# Nanobody design review: HicB family antitoxin

The target is a type II toxin-antitoxin system HicB family antitoxin from Actinomycetes, possibly one domain of it.

Target sequence: MVVGRPTYTALASRDGRWWLIRVPGLGHNPEDGIYTQARKRADIEPMARELIALCLEVAMDSFDVQVELPGRS

Starting nanobody, numbered sequentially along the chain: QVQLVESGGGLVQAGGSLRLSCAVSGRTFLAMGVGWFRQAPGKEREFVATIDISIGKTLYADSVKGRFTISRDTAKNMVFLQMNSLKIEDTALYYCAVREGGPLALSSDPSDYDYWGQGTQVTVSS

Structure prediction before any mutation:
Amino acid sequence: MVVGRPTYTALASRDGRWWLIRVPGLGHNPEDGIYTQARKRADIEPMARELIALCLEVAMDSFDVQVELPGRS
Amino acid sequence: QVQLVESGGGLVQAGGSLRLSCAVSGRTFLAMGVGWFRQAPGKEREFVATIDISIGKTLYADSVKGRFTISRDTAKNMVFLQMNSLKIEDTALYYCAVREGGPLALSSDPSDYDYWGQGTQVTVSS
Repeated sequence: MVVGRPTYTALASRDGRWWLIRVPGLGHNPEDGIYTQARKRADIEPMARELIALCLEVAMDSFDVQVELPGRS
Repeated sequence: QVQLVESGGGLVQAGGSLRLSCAVSGRTFLAMGVGWFRQAPGKEREFVATIDISIGKTLYADSVKGRFTISRDTAKNMVFLQMNSLKIEDTALYYCAVREGGPLALSSDPSDYDYWGQGTQVTVSS
């Protein structure tokens, strides 16, 4: 039994024709975070999920993603 | 629009070392994957190595493992290929290539790469 699913925050902002996606606290330098990008707003969560799973080498369905958009944080 | 410029090729004796550079123009370098491929005369293009820029994970072709190291400098938007213990069969035109869209599993398939450089020649002599 897994005790508590982790939740990761994905910060998304508009950068030209892309939504730039940053997940802080992960990667070889956690202060930098890890990055990907998506064409459409609806693709932000799936792209962030794939990024996190690749970074941590975990199943795509083993964690939650909270997407945060510009101007609210 | 992403532009790529390779440099650092040249003539080197077997057993020697060479460092290739790839300068990447583009607004979202941190979101990219960058790979090196090579093509020798009369052969098909061959995967060498790839790196996801933000995660830093790498994948190498079996033929270069332990001899080549891919790395990046995110401040300069550059990717490097350090090639050590060079062999005559490493002779080829070396290309850098960029995957601009989201994080795929690290890919050795050239069709997954969206932009390509012009190539830099590496020639290894005995």

The structures and binding effects described here, however plausible, are computed and have not been measured.

Round 1. Note re A31→W (CDR1) and L104→G (CDR3): the pair weakens predicted affinity. A31 lies against target strand residues T36 and Q37, while the bulky W31 reaches Q37 and M47 in a shifted pose. G104 keeps only a faint touch on target L54. Binder S54 loses its packing and E100 its backbone hydrogen bond. New contacts, including a salt bridge from binder R72 to target D32, apparently do not compensate.

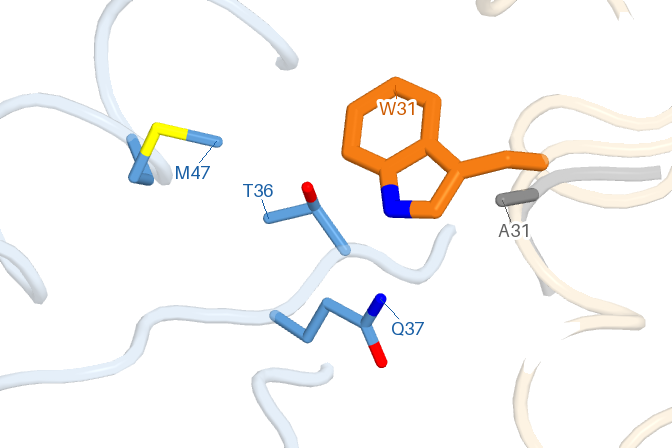
A31→W beside target T36, Q37 and M47, with the old binder overlaid on the new pose, the old side chain gray, the new one orange and target residues blue. Dashes in these pictures mark polar contacts in a single prediction; the description keeps to bonds found in a majority of the models.

Round 2. Here I55→L (CDR2) and Y115→R (CDR3) are examined. Predicted binding is enhanced, and this design becomes the current lead. L55 keeps the hydrophobic contacts with target I34, L51 and C55, while binder L104 takes up packing against target L54. Y115 only grazed target R17, and R115 has no lasting contact. Leucine's branching may suit this patch better, though neither edit is tested alone.

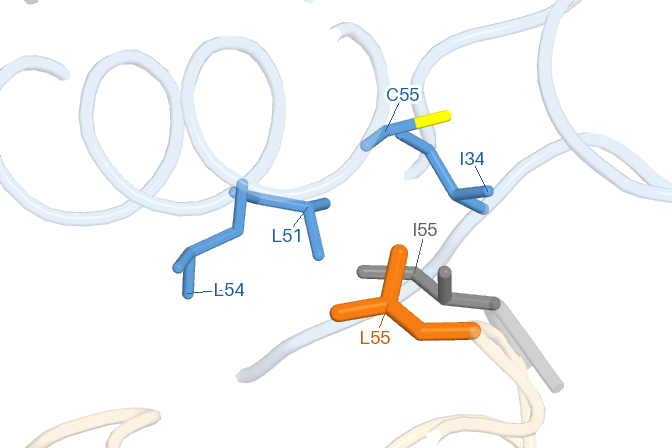
I55→L with target I34, L51, L54 and C55.

Round 3. The combination of L30→G, S54→G, L55→P and L104→F seems to diminish predicted affinity sharply. No reliable pose emerges. In the current lead, binder L30 and S54 rest on target Y35, and binder L55 and L104 cover the target helix around L51. Glycines remove packing surface and proline constrains the backbone, so several supports may fail together.

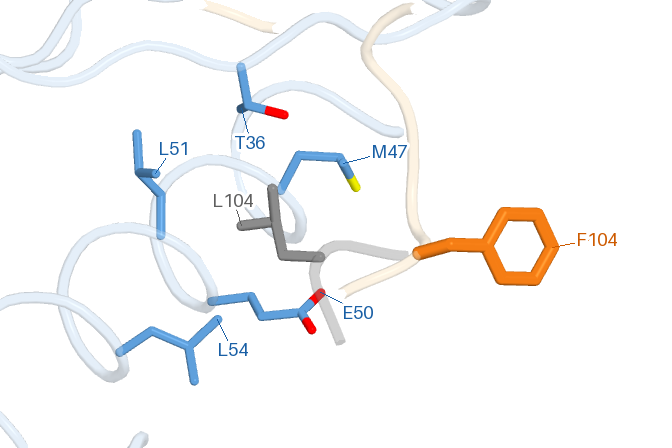
L104→F overlaid on the earlier pose, with target T36, M47, E50, L51 and L54.

Round 4. Note re D52→L (CDR2): it improves predicted affinity and is carried forward. D52 has no steady contact, and L52 just brushes target L54. Binder K57 gains packing on that leucine, while binder S54 loses its packing on target I34. This lone edit earns the credit, perhaps because it removes a charge that is costly to bury beside a hydrophobic patch.

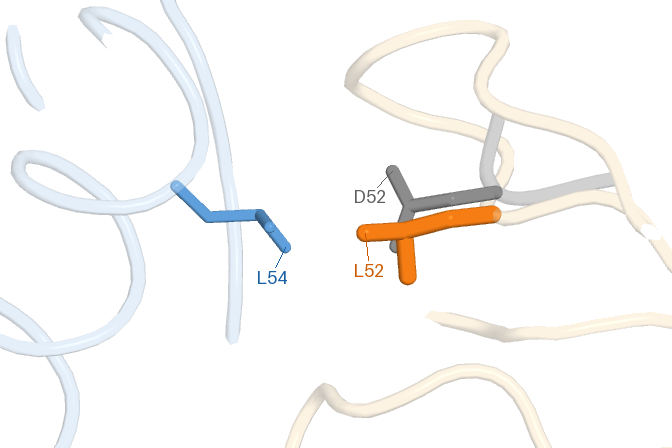
D52→L with target L54.

Round 5. Here K57→R (CDR2) and E100→L (CDR3) are examined. Predicted binding is greatly diminished, and the model finds no dependable pose. Binder K57 forms a salt bridge with target E57. Binder E100 pairs with target R17, packs against W18 and hydrogen-bonds through its backbone to Q37. Arginine preserves the positive charge, whereas leucine cannot pair with R17, making it the likelier suspect.

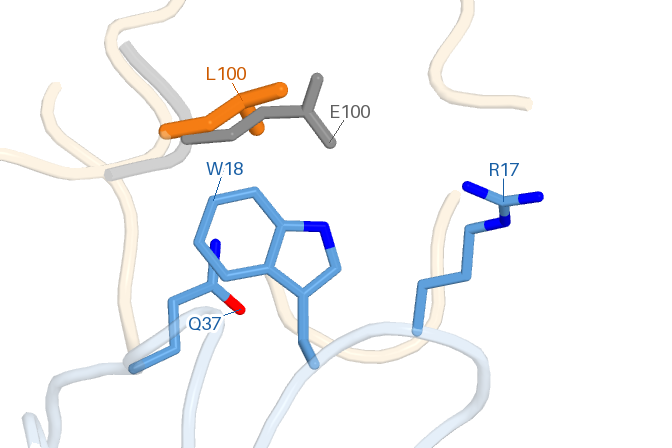
E100→L with target R17, W18 and Q37.

Round 6. Together, S54→W and L104→D seem to cut predicted affinity severely. The complex cannot be modelled with confidence. The small binder S54 hydrogen-bonds to the backbone of target Y35, where tryptophan may not fit. Binder L104 sits against target M47, E50 and L51, where aspartate would put a negative charge beside hydrophobic side chains and another acid.

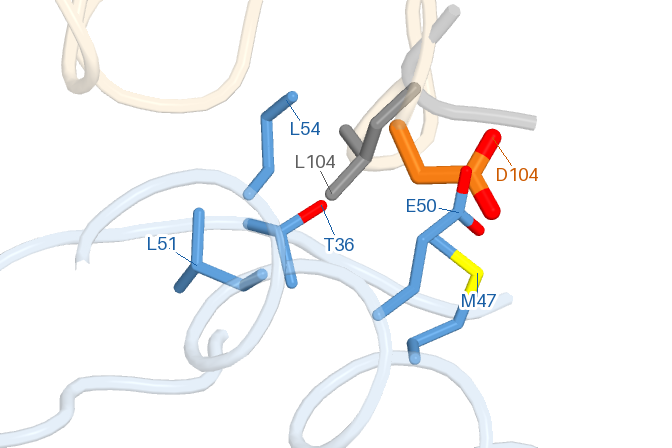
L104→D overlaid on the earlier pose, with target T36, M47, E50, L51 and L54.

Round 7. Note re K57→R and E100→T: predicted affinity is much weaker. No trustworthy pose results. Threonine is polar but short and uncharged, so polarity alone may not replace glutamate at target R17 and W18. Because K57→R is shared with round 5, disturbed pairing with target E57 could also explain both results.

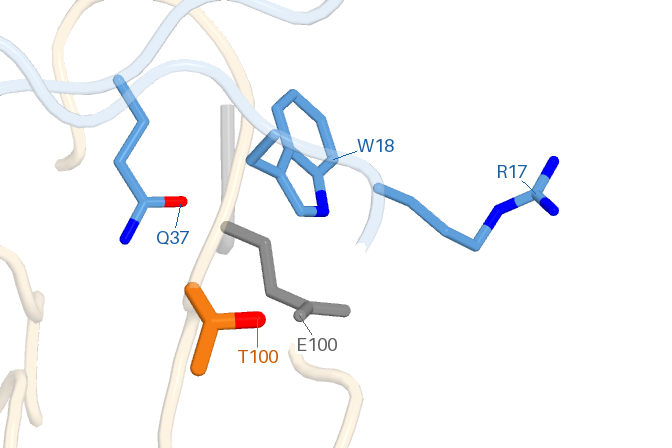
E100→T with target R17, W18 and Q37.

Round 8. Here L30→G and E100→L are examined. Predicted binding falls steeply, leaving no credible pose. This happens with binder K57 intact, which adds to the suspicion on E100→L. However, glycine also removes the CDR1 side chain that covers target Y35.

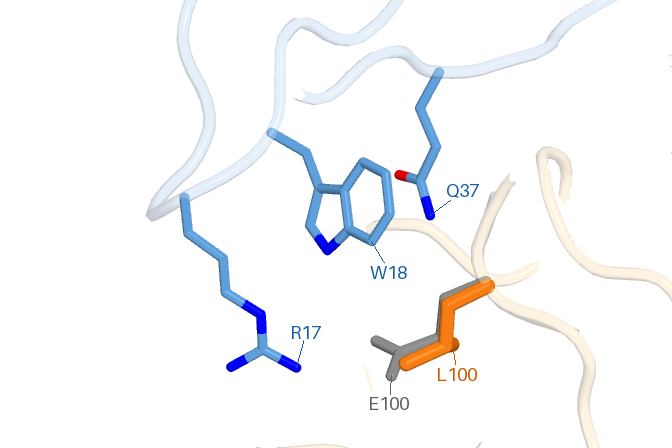
E100→L overlaid on the earlier pose, with target R17, W18 and Q37.

Round 9. S54→G with L104→Y seems to reduce predicted affinity greatly. The binder's placement becomes uncertain. Glycine gives up serine's side chain at target Y35 and may loosen CDR2. Tyrosine's rigid, hydroxyl-tipped ring may fit poorly where leucine meets target M47, E50 and L51.

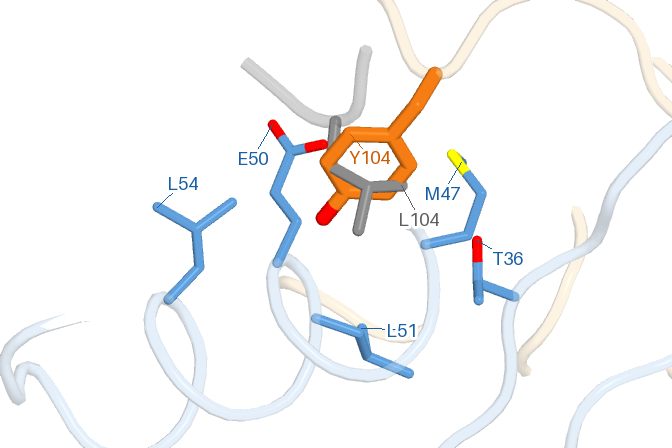
L104→Y with target T36, M47, E50, L51 and L54.

Round 10. Note re G102→I and L104→F, both in CDR3: they weaken predicted affinity by a wide margin. G102 grazes target M47, and I102 adds only a light touch on Q37. F104 packs against target T36 and L51 but loses leucine's packing on M47 and E50 and its backbone hydrogen bond to E50. Hydrophobicity alone appears insufficient, although isoleucine may also distort the loop.

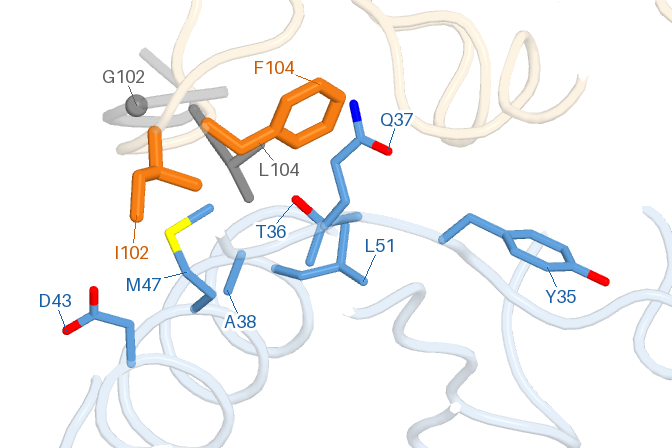
L104→F and G102→I with target Y35, T36, Q37, M47, L51 and nearby residues.

Round 11. Here S54→A, L55→A, K57→R and E100→S are examined. Predicted binding is heavily diminished, with no convincing pose. The alanines remove the hydroxyl near target Y35 and most of the side chain covering target I34, L51, L54 and C55. Both salt-bridging residues change too, so the cause cannot be singled out.

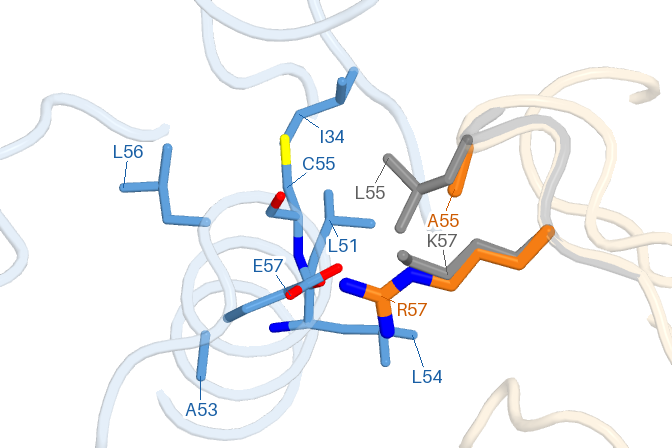
L55→A and K57→R overlaid on the earlier pose, with target I34, L51, L54, C55, E57 and nearby residues.

Round 12. The CDR2 edits S54→F and L55→V seem to lower predicted affinity drastically. The model settles on no reliable arrangement. Phenylalanine cannot offer serine's hydrogen bond and may crowd target Y35, while the shorter valine may underfill the patch around target L51 and C55.

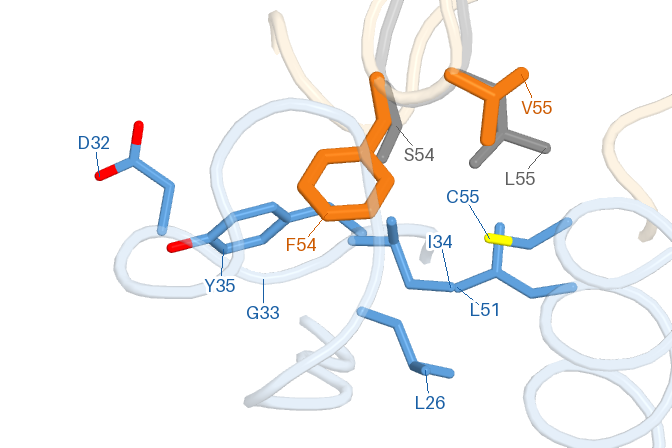
L55→V and S54→F overlaid on the earlier pose, with target I34, Y35, L51, C55 and nearby residues.

Round 13. Note re S54→A and E100→L: predicted affinity drops far below that of the current lead. No pose is well supported. Alanine is close to serine in size, so any cost probably reflects the missing hydroxyl near target Y35. Losing the charge that pairs with target R17 could equally account for the result.

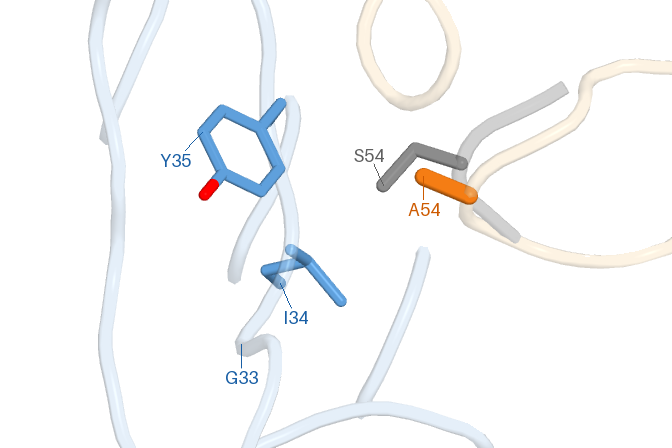
S54→A with target G33, I34 and Y35.

Round 14. Here A31→V and G33→T (CDR1) are examined with R99→K and A105→Q (CDR3). Predicted binding is enhanced, and all four edits enter the current lead. V31 keeps alanine's contacts with target Y35, T36 and Q37, perhaps filling the space more snugly. A105 only skims target E50, whereas Q105 forms a backbone hydrogen bond to it. Binder positions 33 and 99 have no steady contact before or after. Binder R27 gains packing on target W18, T28 moves its hydrogen bond from target Q37 to D15, and K57 stops packing on target L54. The gain belongs to the set as a whole.

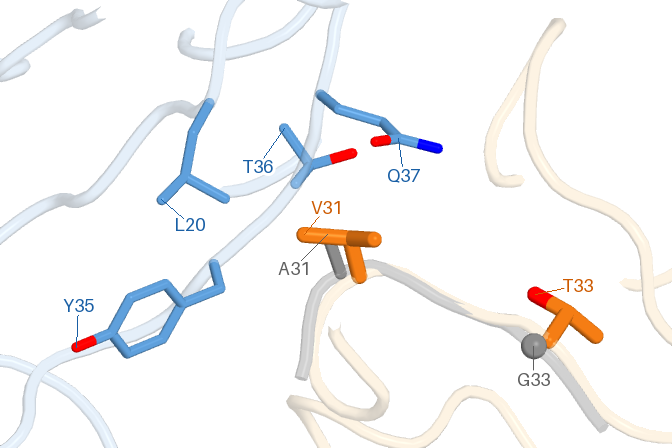
A31→V and G33→T with target L20, Y35, T36 and Q37.

Round 15. T28→S, L30→I, E100→D and G102→A together seem to diminish predicted affinity. S28 keeps the hydrogen bond to target D15, I30 stays on Y35, and A102 gains packing on M47. D100, however, only brushes target W18 and Q37, losing glutamate's packing and backbone hydrogen bond. Length may therefore matter at binder position 100 even when charge is preserved.

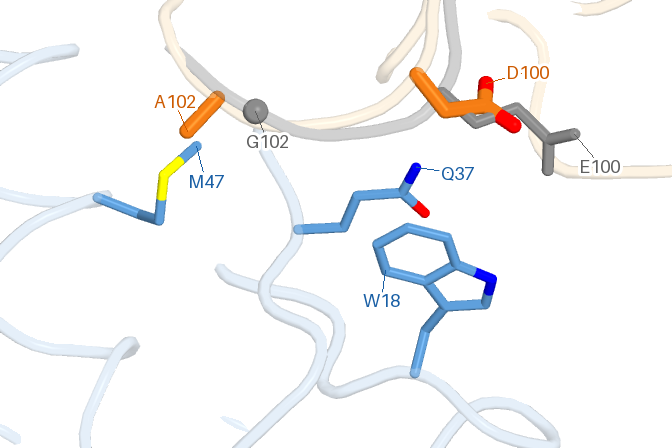
E100→D and G102→A with target W18, Q37 and M47.

Round 16. Note re L55→I and P103→G (CDR3): the pair weakens predicted affinity. I55 retains target I34, L54 and C55 but loses L51, and the faint contact at position 103 moves from target E50 to M47. Binder E100 also leaves target W18, and L104 loses its hydrogen bond to E50. Proline may help hold CDR3 in shape, while the result also fits the apparent preference for leucine in round 2.

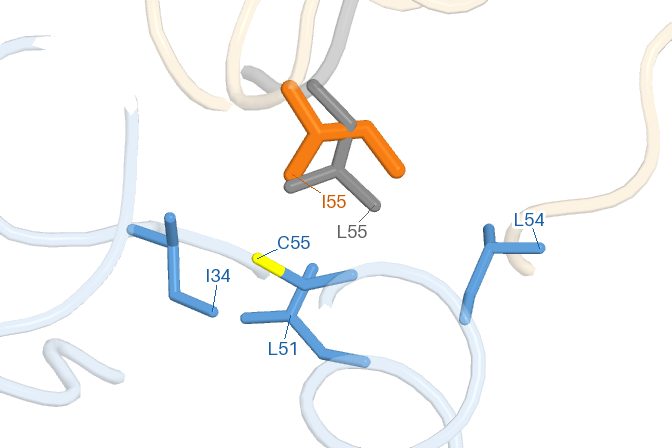
L55→I with target I34, L51, L54 and C55.

Round 17. Here G101→K and L104→Y, both in CDR3, are examined. Predicted binding is strongly diminished. K101 packs on target W18, which glycine only grazed, but binder E100 loses that contact. Y104 retains target T36 and L51 while losing M47, E50, L54 and the backbone hydrogen bond. The resemblance to round 10 suggests that aromatic rings sit poorly against this helix.

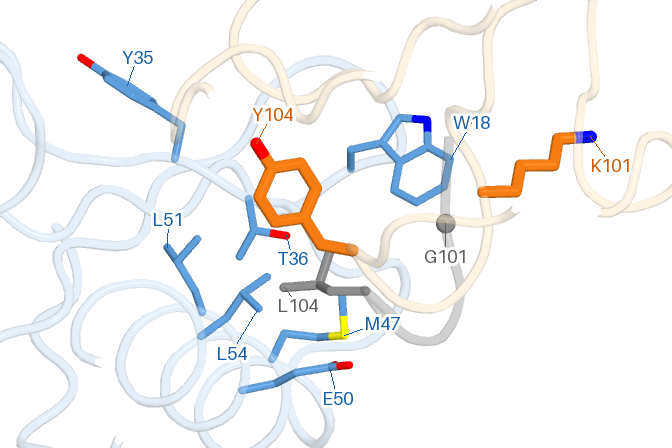
L104→Y and G101→K with target W18, Y35, T36, M47, E50, L51 and L54.

The best design is that of round 14, carrying A31→V, G33→T, D52→L, I55→L, R99→K, A105→Q and Y115→R. Its interface is modelled with confidence, and its predicted binding is far better than that of the starting nanobody.

Final sequence: QVQLVESGGGLVQAGGSLRLSCAVSGRTFLVMTVGWFRQAPGKEREFVATILISLGKTLYADSVKGRFTISRDTAKNMVFLQMNSLKIEDTALYYCAVKEGGPLQLSSDPSDYDRWGQGTQVTVSS

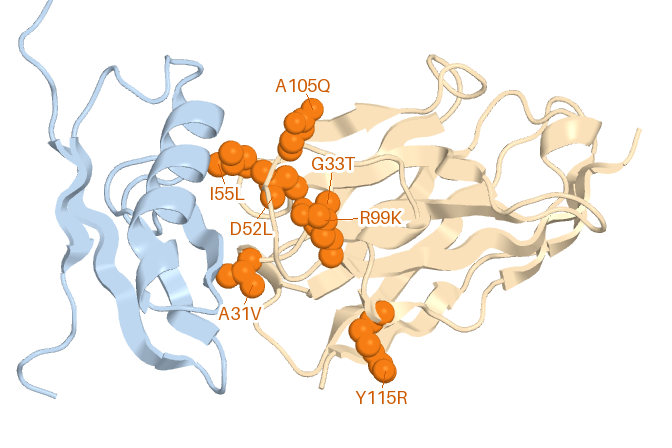
The final complex, with the target pale blue, the binder pale orange and side chains that differ from the start as orange spheres.

The predictions favor leucines at binder positions 55 and 104, covering the target helix from M47 to C55 along with I34 and T36. They also favor leucine over aspartate at binder position 52, the only preference established by a lone edit. Along the target's Y35–Q37 strand, they favor hydrophobic L30, compact V31 and a small hydrogen-bonding S54 on the binder.

Around this core, binder R27 and T28 engage target D15, binder K57 pairs with target E57, and the backbones of binder L104 and Q105 hydrogen-bond to target E50. Binder position 100 appears to need glutamate's length to reach target W18 and Q37.

The predictions disfavor aromatic, acidic or glycine residues at binder position 104, shorter side chains at 55, replacing S54 or E100, and probably tryptophan at 31 or glycine at 30 and 103. These cautions all come from combined edits, so each is an inference.